# Side-chain replacements in a minibinder against shikimate kinase

The target is shikimate kinase from Elusimicrobiota.

Target sequence: MNIVLTGFMGSGKSAVGAELAKKLGFEFVDTDETVEKASGVKISEIFALYGEETFRNMEFEAVAAAAEKDNAVIATGGGAVLNAQNIINLKRNGIIIYLKASPEIIYARIKNETHRPLLKLADPLSEIKKLLSARKDAYEKYDFSFDAGEGSPREIAQKIALDSGVKKMLEEKI

Starting binder sequence: EDFFRELFRRFLAQFPRLGGRDFFEALRIFFRELLKFYDRILKRNRRSNDELRRELEEEFEEIIEEARRRRGRRRGRRRRFR

Backbone model:
């Protein structure tokens, strides 16, 4: 059975996911990284040169490939949840864990990543709030949620690995 | 890597327009195959990687031809410009 980490950009999905995979002895898969490595092109370049819909089609295939694995921690991009078929594919053999973080914490974490288009807007914090509100229903389709606002990725991963509900569902593997 | 980037760029060069249903169908087929080869490369030694790259190069041309044949079979009519 897989563990799937969802959440907005800056929630720590990849860092927490890598630490969680280590603790569980699972493979770690980051679907955004998979798109970049398998295409040889950065996601920002894909958006700029080929458009968002091109990326979303590549993301769909990367998510589908990740979902076929077993005993993997899968970190998805922040927009992957917006395609319901991605969630359907991931839930087939996976536990969906939503990593929550406040808009303020997300902004503080990403404000130094100037490549992000969201940071080019006049009021990035307001846009983060709008996007989180608009995506609320999509993100809330989870089995578990954890606060990823404070604490290191290692500490958050340990909370997930020690959670009795998560342990119980992993013991149902098969 | 430079090999995967080159293959991806060659795929895109087969489509004068980056959009529409035919492009995205071909893109999904192509990228699905590319993901399979990427996963194999991660699991193999260096000699096997060179062999797999030659196989991928041969598969690339077949994927492009199949996308072109499907486009021709599906539609007998050309769009006027576009």

All structures and effects on binding are computed by a structure prediction model, so they are plausible estimates rather than measurements.

## The face of binder helix 2 and its neighbours

The starting binder serves as the working design, and the first replacements are E1->S/R9->E/Y38->H. Binder E1 grazes target K37 and G40, R9 grazes target E45, and Y38 in helix 2 rests on target K37 and A38. Computed binding goes down sharply, and no reliable pose emerges. The smaller, more polar histidine may cover its patch poorly, although its effect cannot be separated from the others.

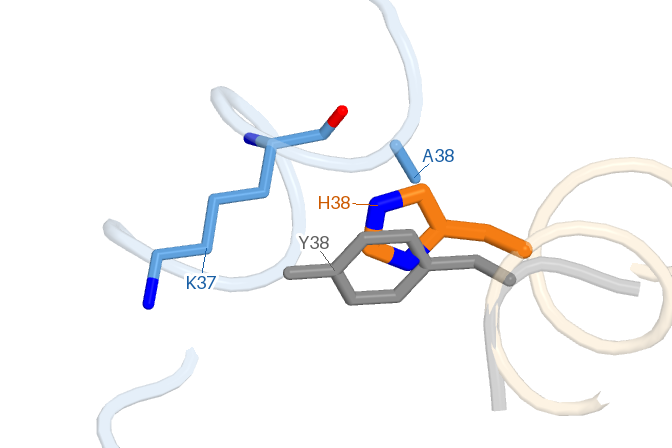
Binder Y38->H is shown beside target K37 and A38, with the old side chain gray, the new one orange and target residues blue. Throughout, dashed lines are the polar contacts of just the one model drawn; the text counts only contacts that most of the models share.

In L18->K/F31->Y/L35->Y, binder loop residue L18 initially contacts target Y50. On helix 2, F31 sits among target V35, A38, S39 and M58, and L35 lies against target E61. The combination is predicted to be very harmful, leaving the binder's position uncertain. Each replacement adds a polar group to a hydrophobic contact, where shedding water may be costly.

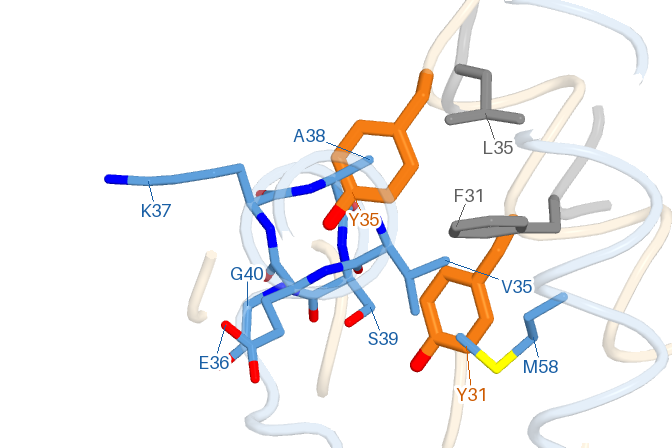
Binder F31->Y/L35->Y is overlaid on the earlier pose, with target V35 through G40 and M58.

The design F8->R/F24->Y/L27->F alters both contacting helices. Binder F8 in helix 1 touches target S39, V41, Y50 and M58, while in helix 2, F24 covers target E53, T54 and N57, and L27 meets target T54 and M58. The modelled interface deteriorates severely and loses its defined arrangement. Burying arginine's charge among largely nonpolar side chains is one possible cause, and crowding at binder position 27 is another.

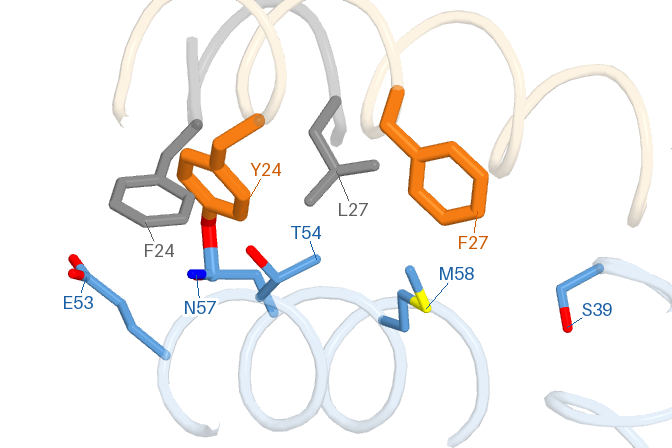
Binder F24->Y/L27->F appears with target S39, E53, T54, N57 and M58.

Next comes F4->S/F31->I/R32->H. Binder F4 in helix 1 lies on target A38, F31 fills the site beside target M58, and R32 in helix 2 forms a salt bridge with target E61. This set is computed to be strongly unfavorable, with no dependable complex. It probably gives up both aromatic packing and a charge pair, since histidine is shorter than arginine and mostly neutral.

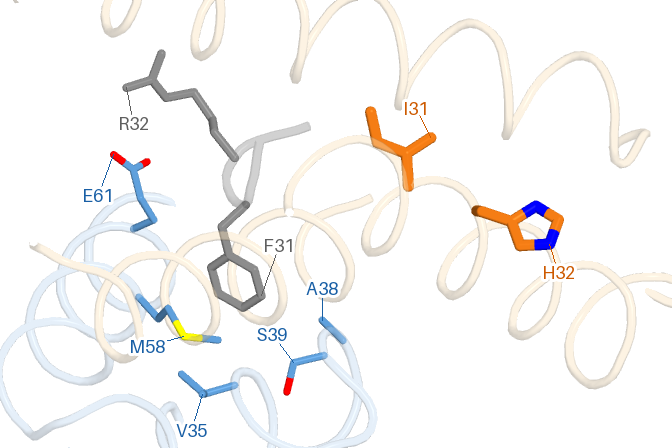
Binder F31->I/R32->H is overlaid on the earlier pose, with target V35, A38, S39, M58 and E61.

## The surface around target A38 and M58

The replacements E1->S/F4->Y/L34->R affect the binder's lightly engaged first residue and two side chains covering target A38, F4 and the helix 2 residue L34. Computed binding falls steeply, and the binder cannot be placed reliably. Arginine may be a poor partner for alanine's methyl group, which offers nothing to balance its charge.

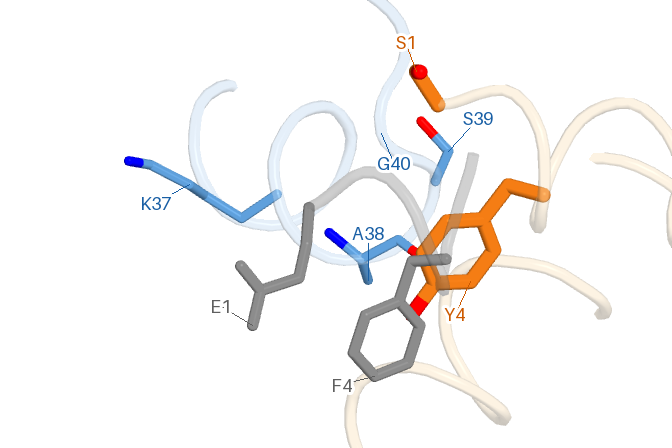
Binder F4->Y/E1->S is overlaid on the earlier pose, with target K37 through G40.

All of F23->W/R28->Q/F31->Y falls in helix 2. Binder F23 brushes target T54, R28 hydrogen-bonds to target N57 and leans on E61, and F31 spans target V35 and M58. The predicted effect is very harmful, and the new contacts are unresolved. Glutamine lacks arginine's reach and charge, and a tyrosine hydroxyl may fit badly in the largely nonpolar site.

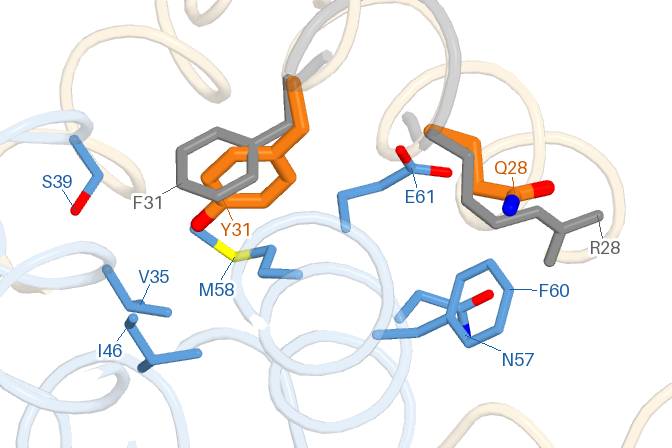
Binder F31->Y/R28->Q is overlaid on the earlier pose, with target V35, S39, I46, N57, M58, F60 and E61.

With F4->L/F8->K/R28->Q, the binder exchanges its ring on target A38, its ring between target V41, Y50 and M58, and the arginine bonded to target N57. The modelled interface deteriorates greatly, leaving no credible pose. Lysine at binder position 8 plausibly brings the same buried-charge problem as arginine, though the accompanying replacements may contribute.

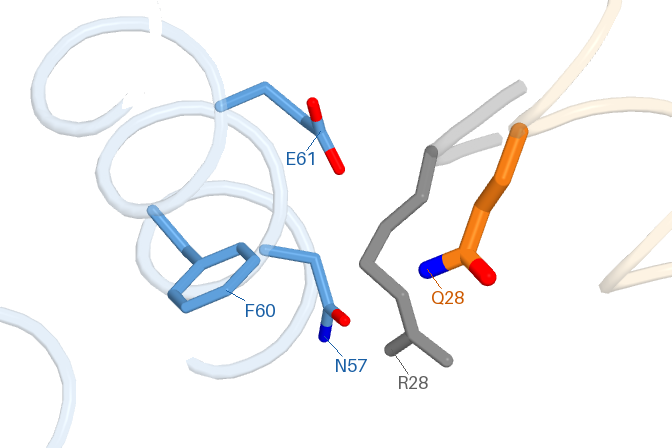
Binder R28->Q is overlaid on the earlier pose, with target N57, F60 and E61.

The design E1->Q/L18->Y/L35->W changes the peripheral binder E1 and puts aromatic rings in place of the leucines touching target Y50 and E61. It is computed to be highly unfavorable. No trustworthy contacts are available to explain this, but the larger, rigid side chains may not fit where leucine does.

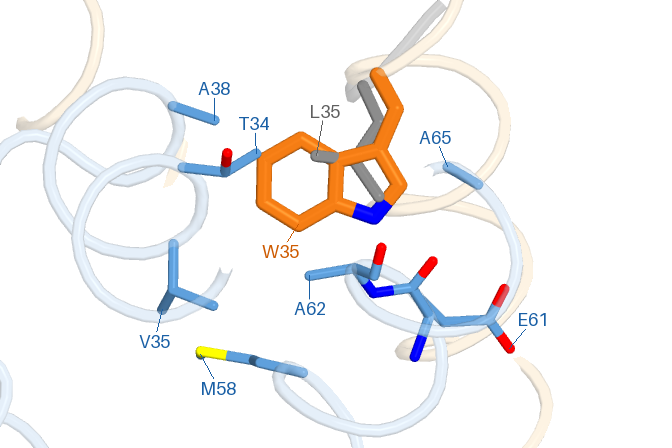
Binder L35->W appears with target T34, V35, A38, M58, E61, A62 and A65.

In F4->Y/F24->N/F31->W, three binder phenylalanines change: one on target A38, one over target E53, T54 and N57, and one beside target V35 and M58. Computed binding goes down, though a pose persists. Binder Y4 still covers target A38, while N24 only skims target E53 and N57. Binder W31 keeps the old partners, reaches target E61 and hydrogen-bonds to the backbone of target M58.

Elsewhere, binder L27 loses its packing against target T54 and M58, as does R28 against target N57. The bulky tryptophan may hold that part of helix 2 away, or the smaller asparagine may support it less well. Gains at one residue can thus come with losses nearby.

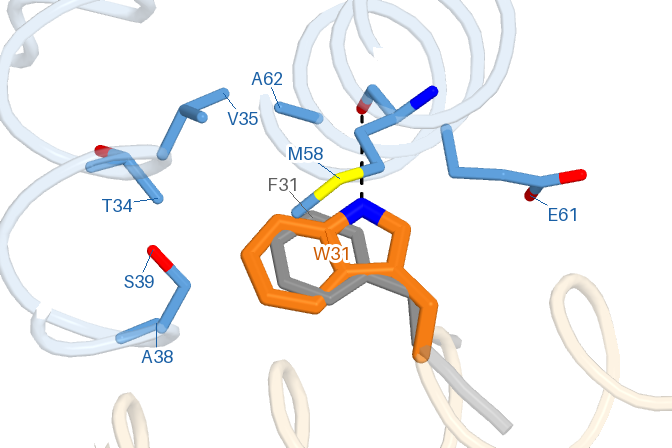
Binder F31->W appears with target T34, V35, A38, S39, M58, E61 and A62.

## Contacts from target Y50 to E61

The set L18->M/F31->W/R32->E replaces the binder's loop contact with target Y50, its ring beside target M58 and its salt-bridge partner for target E61. It is predicted to be severely harmful, and no clear binding mode remains. The charge reversal probably turns attraction to target E61 into repulsion, perhaps compounded by tryptophan's bulk.

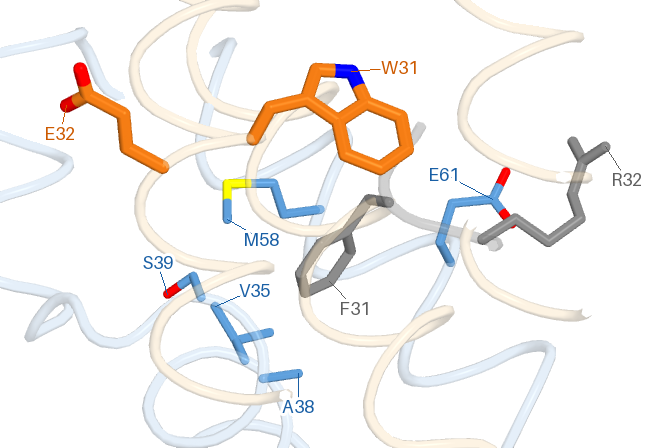
Binder F31->W/R32->E is overlaid on the earlier pose, with target V35, A38, S39, M58 and E61.

Before L12->M/F24->N/D50->E, binder L12 in helix 1 touches target Y50, F24 covers target E53, T54 and N57, and D50 in helix 3 has no consistent partner. The design is predicted to be harmless but offers no clear gain, so it is not adopted. Binder M12 retains target Y50, and binder E50 stays unengaged. Binder N24 now rests against target E53 and N57 and hydrogen-bonds to both, suggesting that polar bonds can stand in for aromatic packing here.

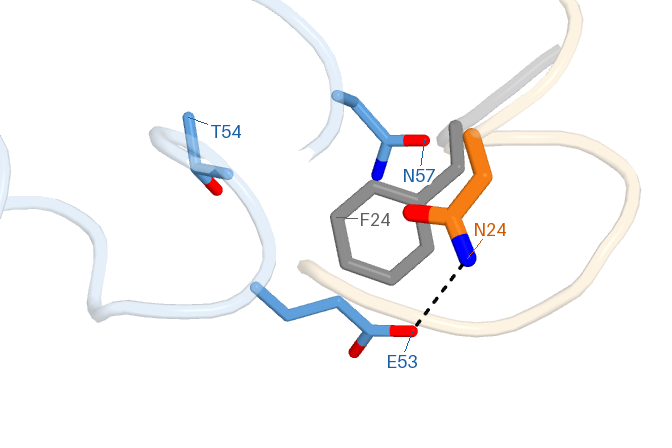
Binder F24->N appears with target E53, T54 and N57.

The design L12->K/F24->V/L35->Y revisits those binder contacts with target Y50 and the N57 patch, and also changes the leucine against target E61. Computed binding drops a long way, without a reliable pose. Lysine may suit the target's aromatic ring less than a nonpolar chain does, while tyrosine may crowd binder position 35.

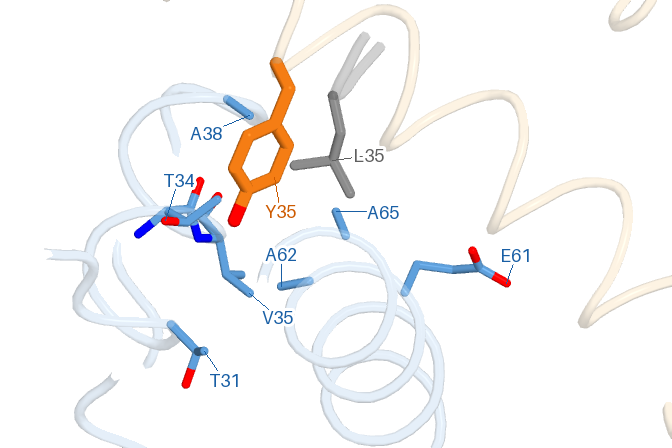
Binder L35->Y is overlaid on the earlier pose, with target T31, T34, V35, A38, E61, A62 and A65.

In F4->Y/L18->F/F23->Q, the original binder residues contact target A38, Y50 and, marginally, T54, respectively. The result is computed to be unfavorable. Binder Y4 only grazes target A38 and S39, and neither F18 nor Q23 holds a consistent contact. Losing the loop's hold on target Y50 is a plausible contributor.

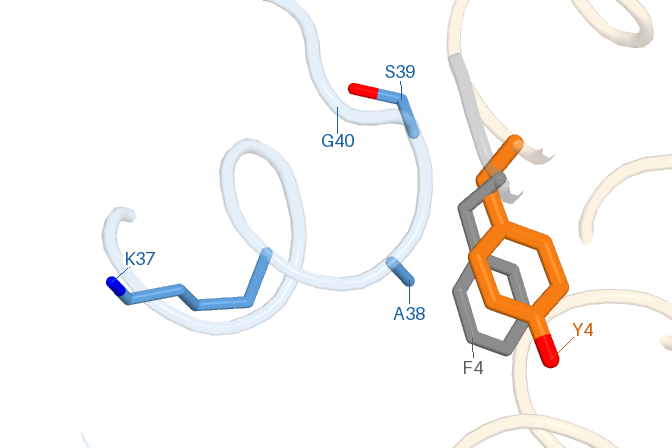
Binder F4->Y appears with target K37 through G40.

The replacements F4->L/R32->M/L34->F swap the binder's ring and leucine over target A38 and remove the arginine paired with target E61. The modelled interface deteriorates drastically, and the binder's placement becomes uncertain. Methionine is long but cannot form a salt bridge, and the swapped side chains may not reproduce the original shape.

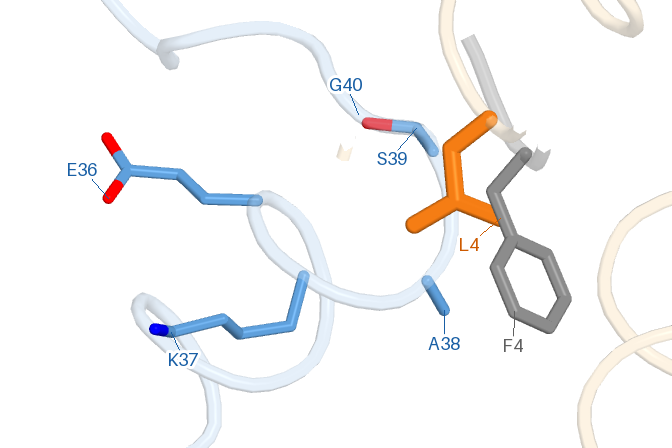
Binder F4->L is overlaid on the earlier pose, with target E36 through G40.

The design R28->S/R32->K/D39->E alters the polar contacts of binder helix 2: the hydrogen bond to target N57 and the salt bridges to target E61 and K69, respectively. It is predicted to be very harmful and yields no convincing complex. Two replacements preserve charge, so the loss of binder R28, altered salt-bridge geometry or both may be responsible.

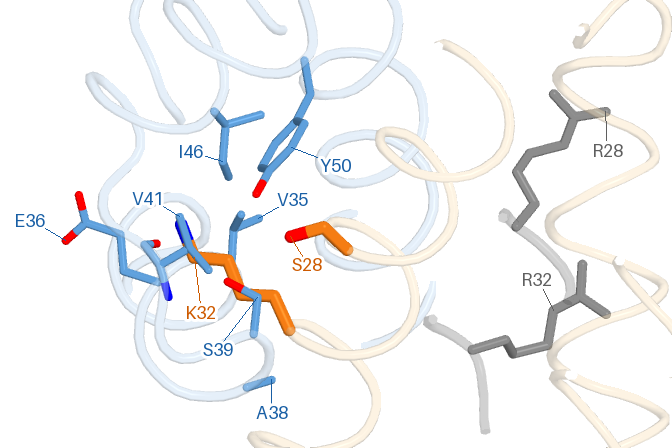
Binder R32->K/R28->S is overlaid on the earlier pose, with target V35, E36, A38, S39, V41, I46 and Y50.

## Binder helix 1, the loop and adjoining helix 2 contacts

In F4->H/R28->K/L35->G, binder F4 starts on target A38, R28 on target N57 and E61, and L35 on target E61. Computed binding goes down heavily, leaving the pose undefined. Glycine removes a packing side chain and may weaken the helix, while lysine may miss the hydrogen bond that arginine makes.

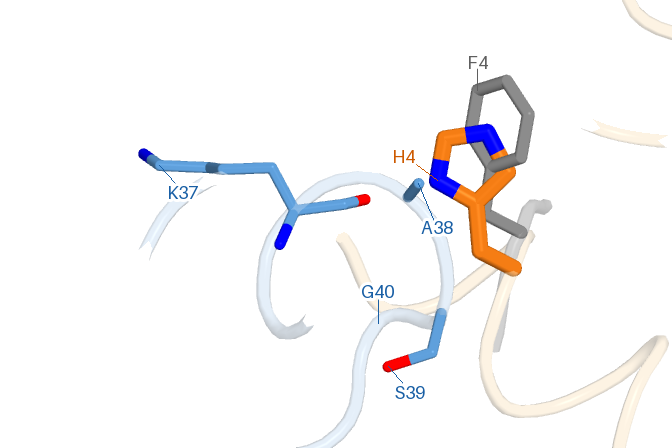
Binder F4->H is overlaid on the earlier pose, with target K37 through G40.

The set F4->Y/R9->E/L12->I lies within binder helix 1, where F4 covers target A38, R9 brushes target E45 and L12 meets target Y50. It is predicted to be helpful and becomes the working design. Binder Y4 and I12 keep the same partners, E9 lightly touches target Y50, and R5 loses its hydrogen bond to the backbone of target G40. These contacts do not readily explain the gain. Because Y4 also occurs in unfavorable designs, any benefit from it appears to depend on the accompanying replacements.

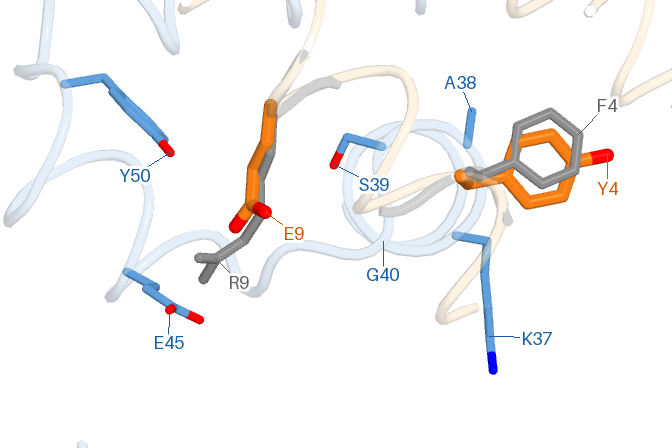
Binder F4->Y/R9->E appears with target K37 through G40, E45 and Y50.

On this background comes E1->R/L18->M/L34->V. Binder E1 now has no consistent contact, L18 rests on target Y50, and L34 only skims target A38. The modelled interface improves, and all three replacements are carried forward. Binder R1 remains unengaged, M18 keeps target Y50, and V34 settles against target A38, although F8 loses target S39. Compact valine may allow a closer fit and flexible methionine may adapt to the ring, but neither effect is isolated.

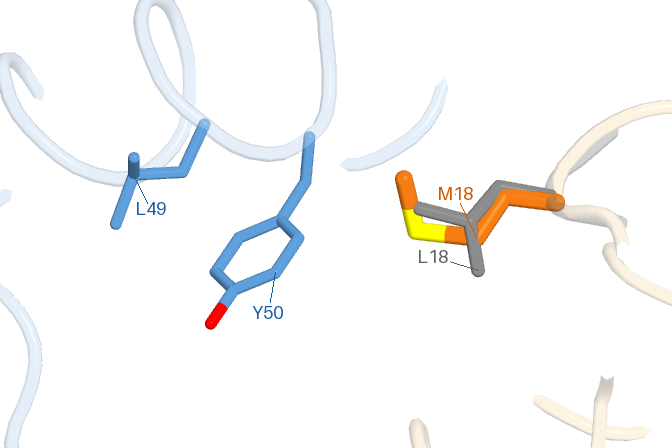
Binder L18->M appears with target L49 and Y50.

## The interface as a whole

The best design carries E1->R/F4->Y/R9->E/L12->I/L18->M/L34->V and is computed to be far more favorable than the starting binder.

Final binder sequence: RDFYRELFERFIAQFPRMGGRDFFEALRIFFREVLKFYDRILKRNRRSNDELRRELEEEFEEIIEEARRRRGRRRGRRRRFR

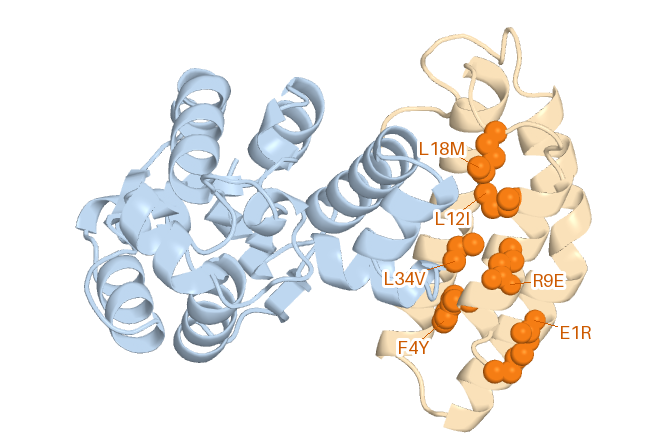
The final complex shows the target in pale blue, the binder in pale orange and side chains that differ from the start as orange spheres.

The predictions favor a hydrophobic centre, with binder F8, L27 and F31 around target M58, flanked by binder L35 on target E61 and A62 and binder Y38 on target K37 and A38. They also favor keeping the polar anchors: binder R28 bonded to target N57, and binder R5, R32 and D39 paired with target E45, E61 and K69, respectively.

The edges allow more variety. Target Y50 is best served by medium-sized aliphatic side chains such as binder I12 and M18, and target A38 by an aromatic ring at binder position 4 with a compact valine at 34. Binder position 24 accepts phenylalanine or, in one setting, a hydrogen-bonding asparagine.

Because replacements are always tested in groups, single-position preferences remain inferences. Within that limit, the predictions favor avoiding positive charge at binder positions 8, 12, 18 and 34, aromatic rings at 18 and 35, glycine at 35, and replacement of F31, R28 or R32, even with a chemically similar residue.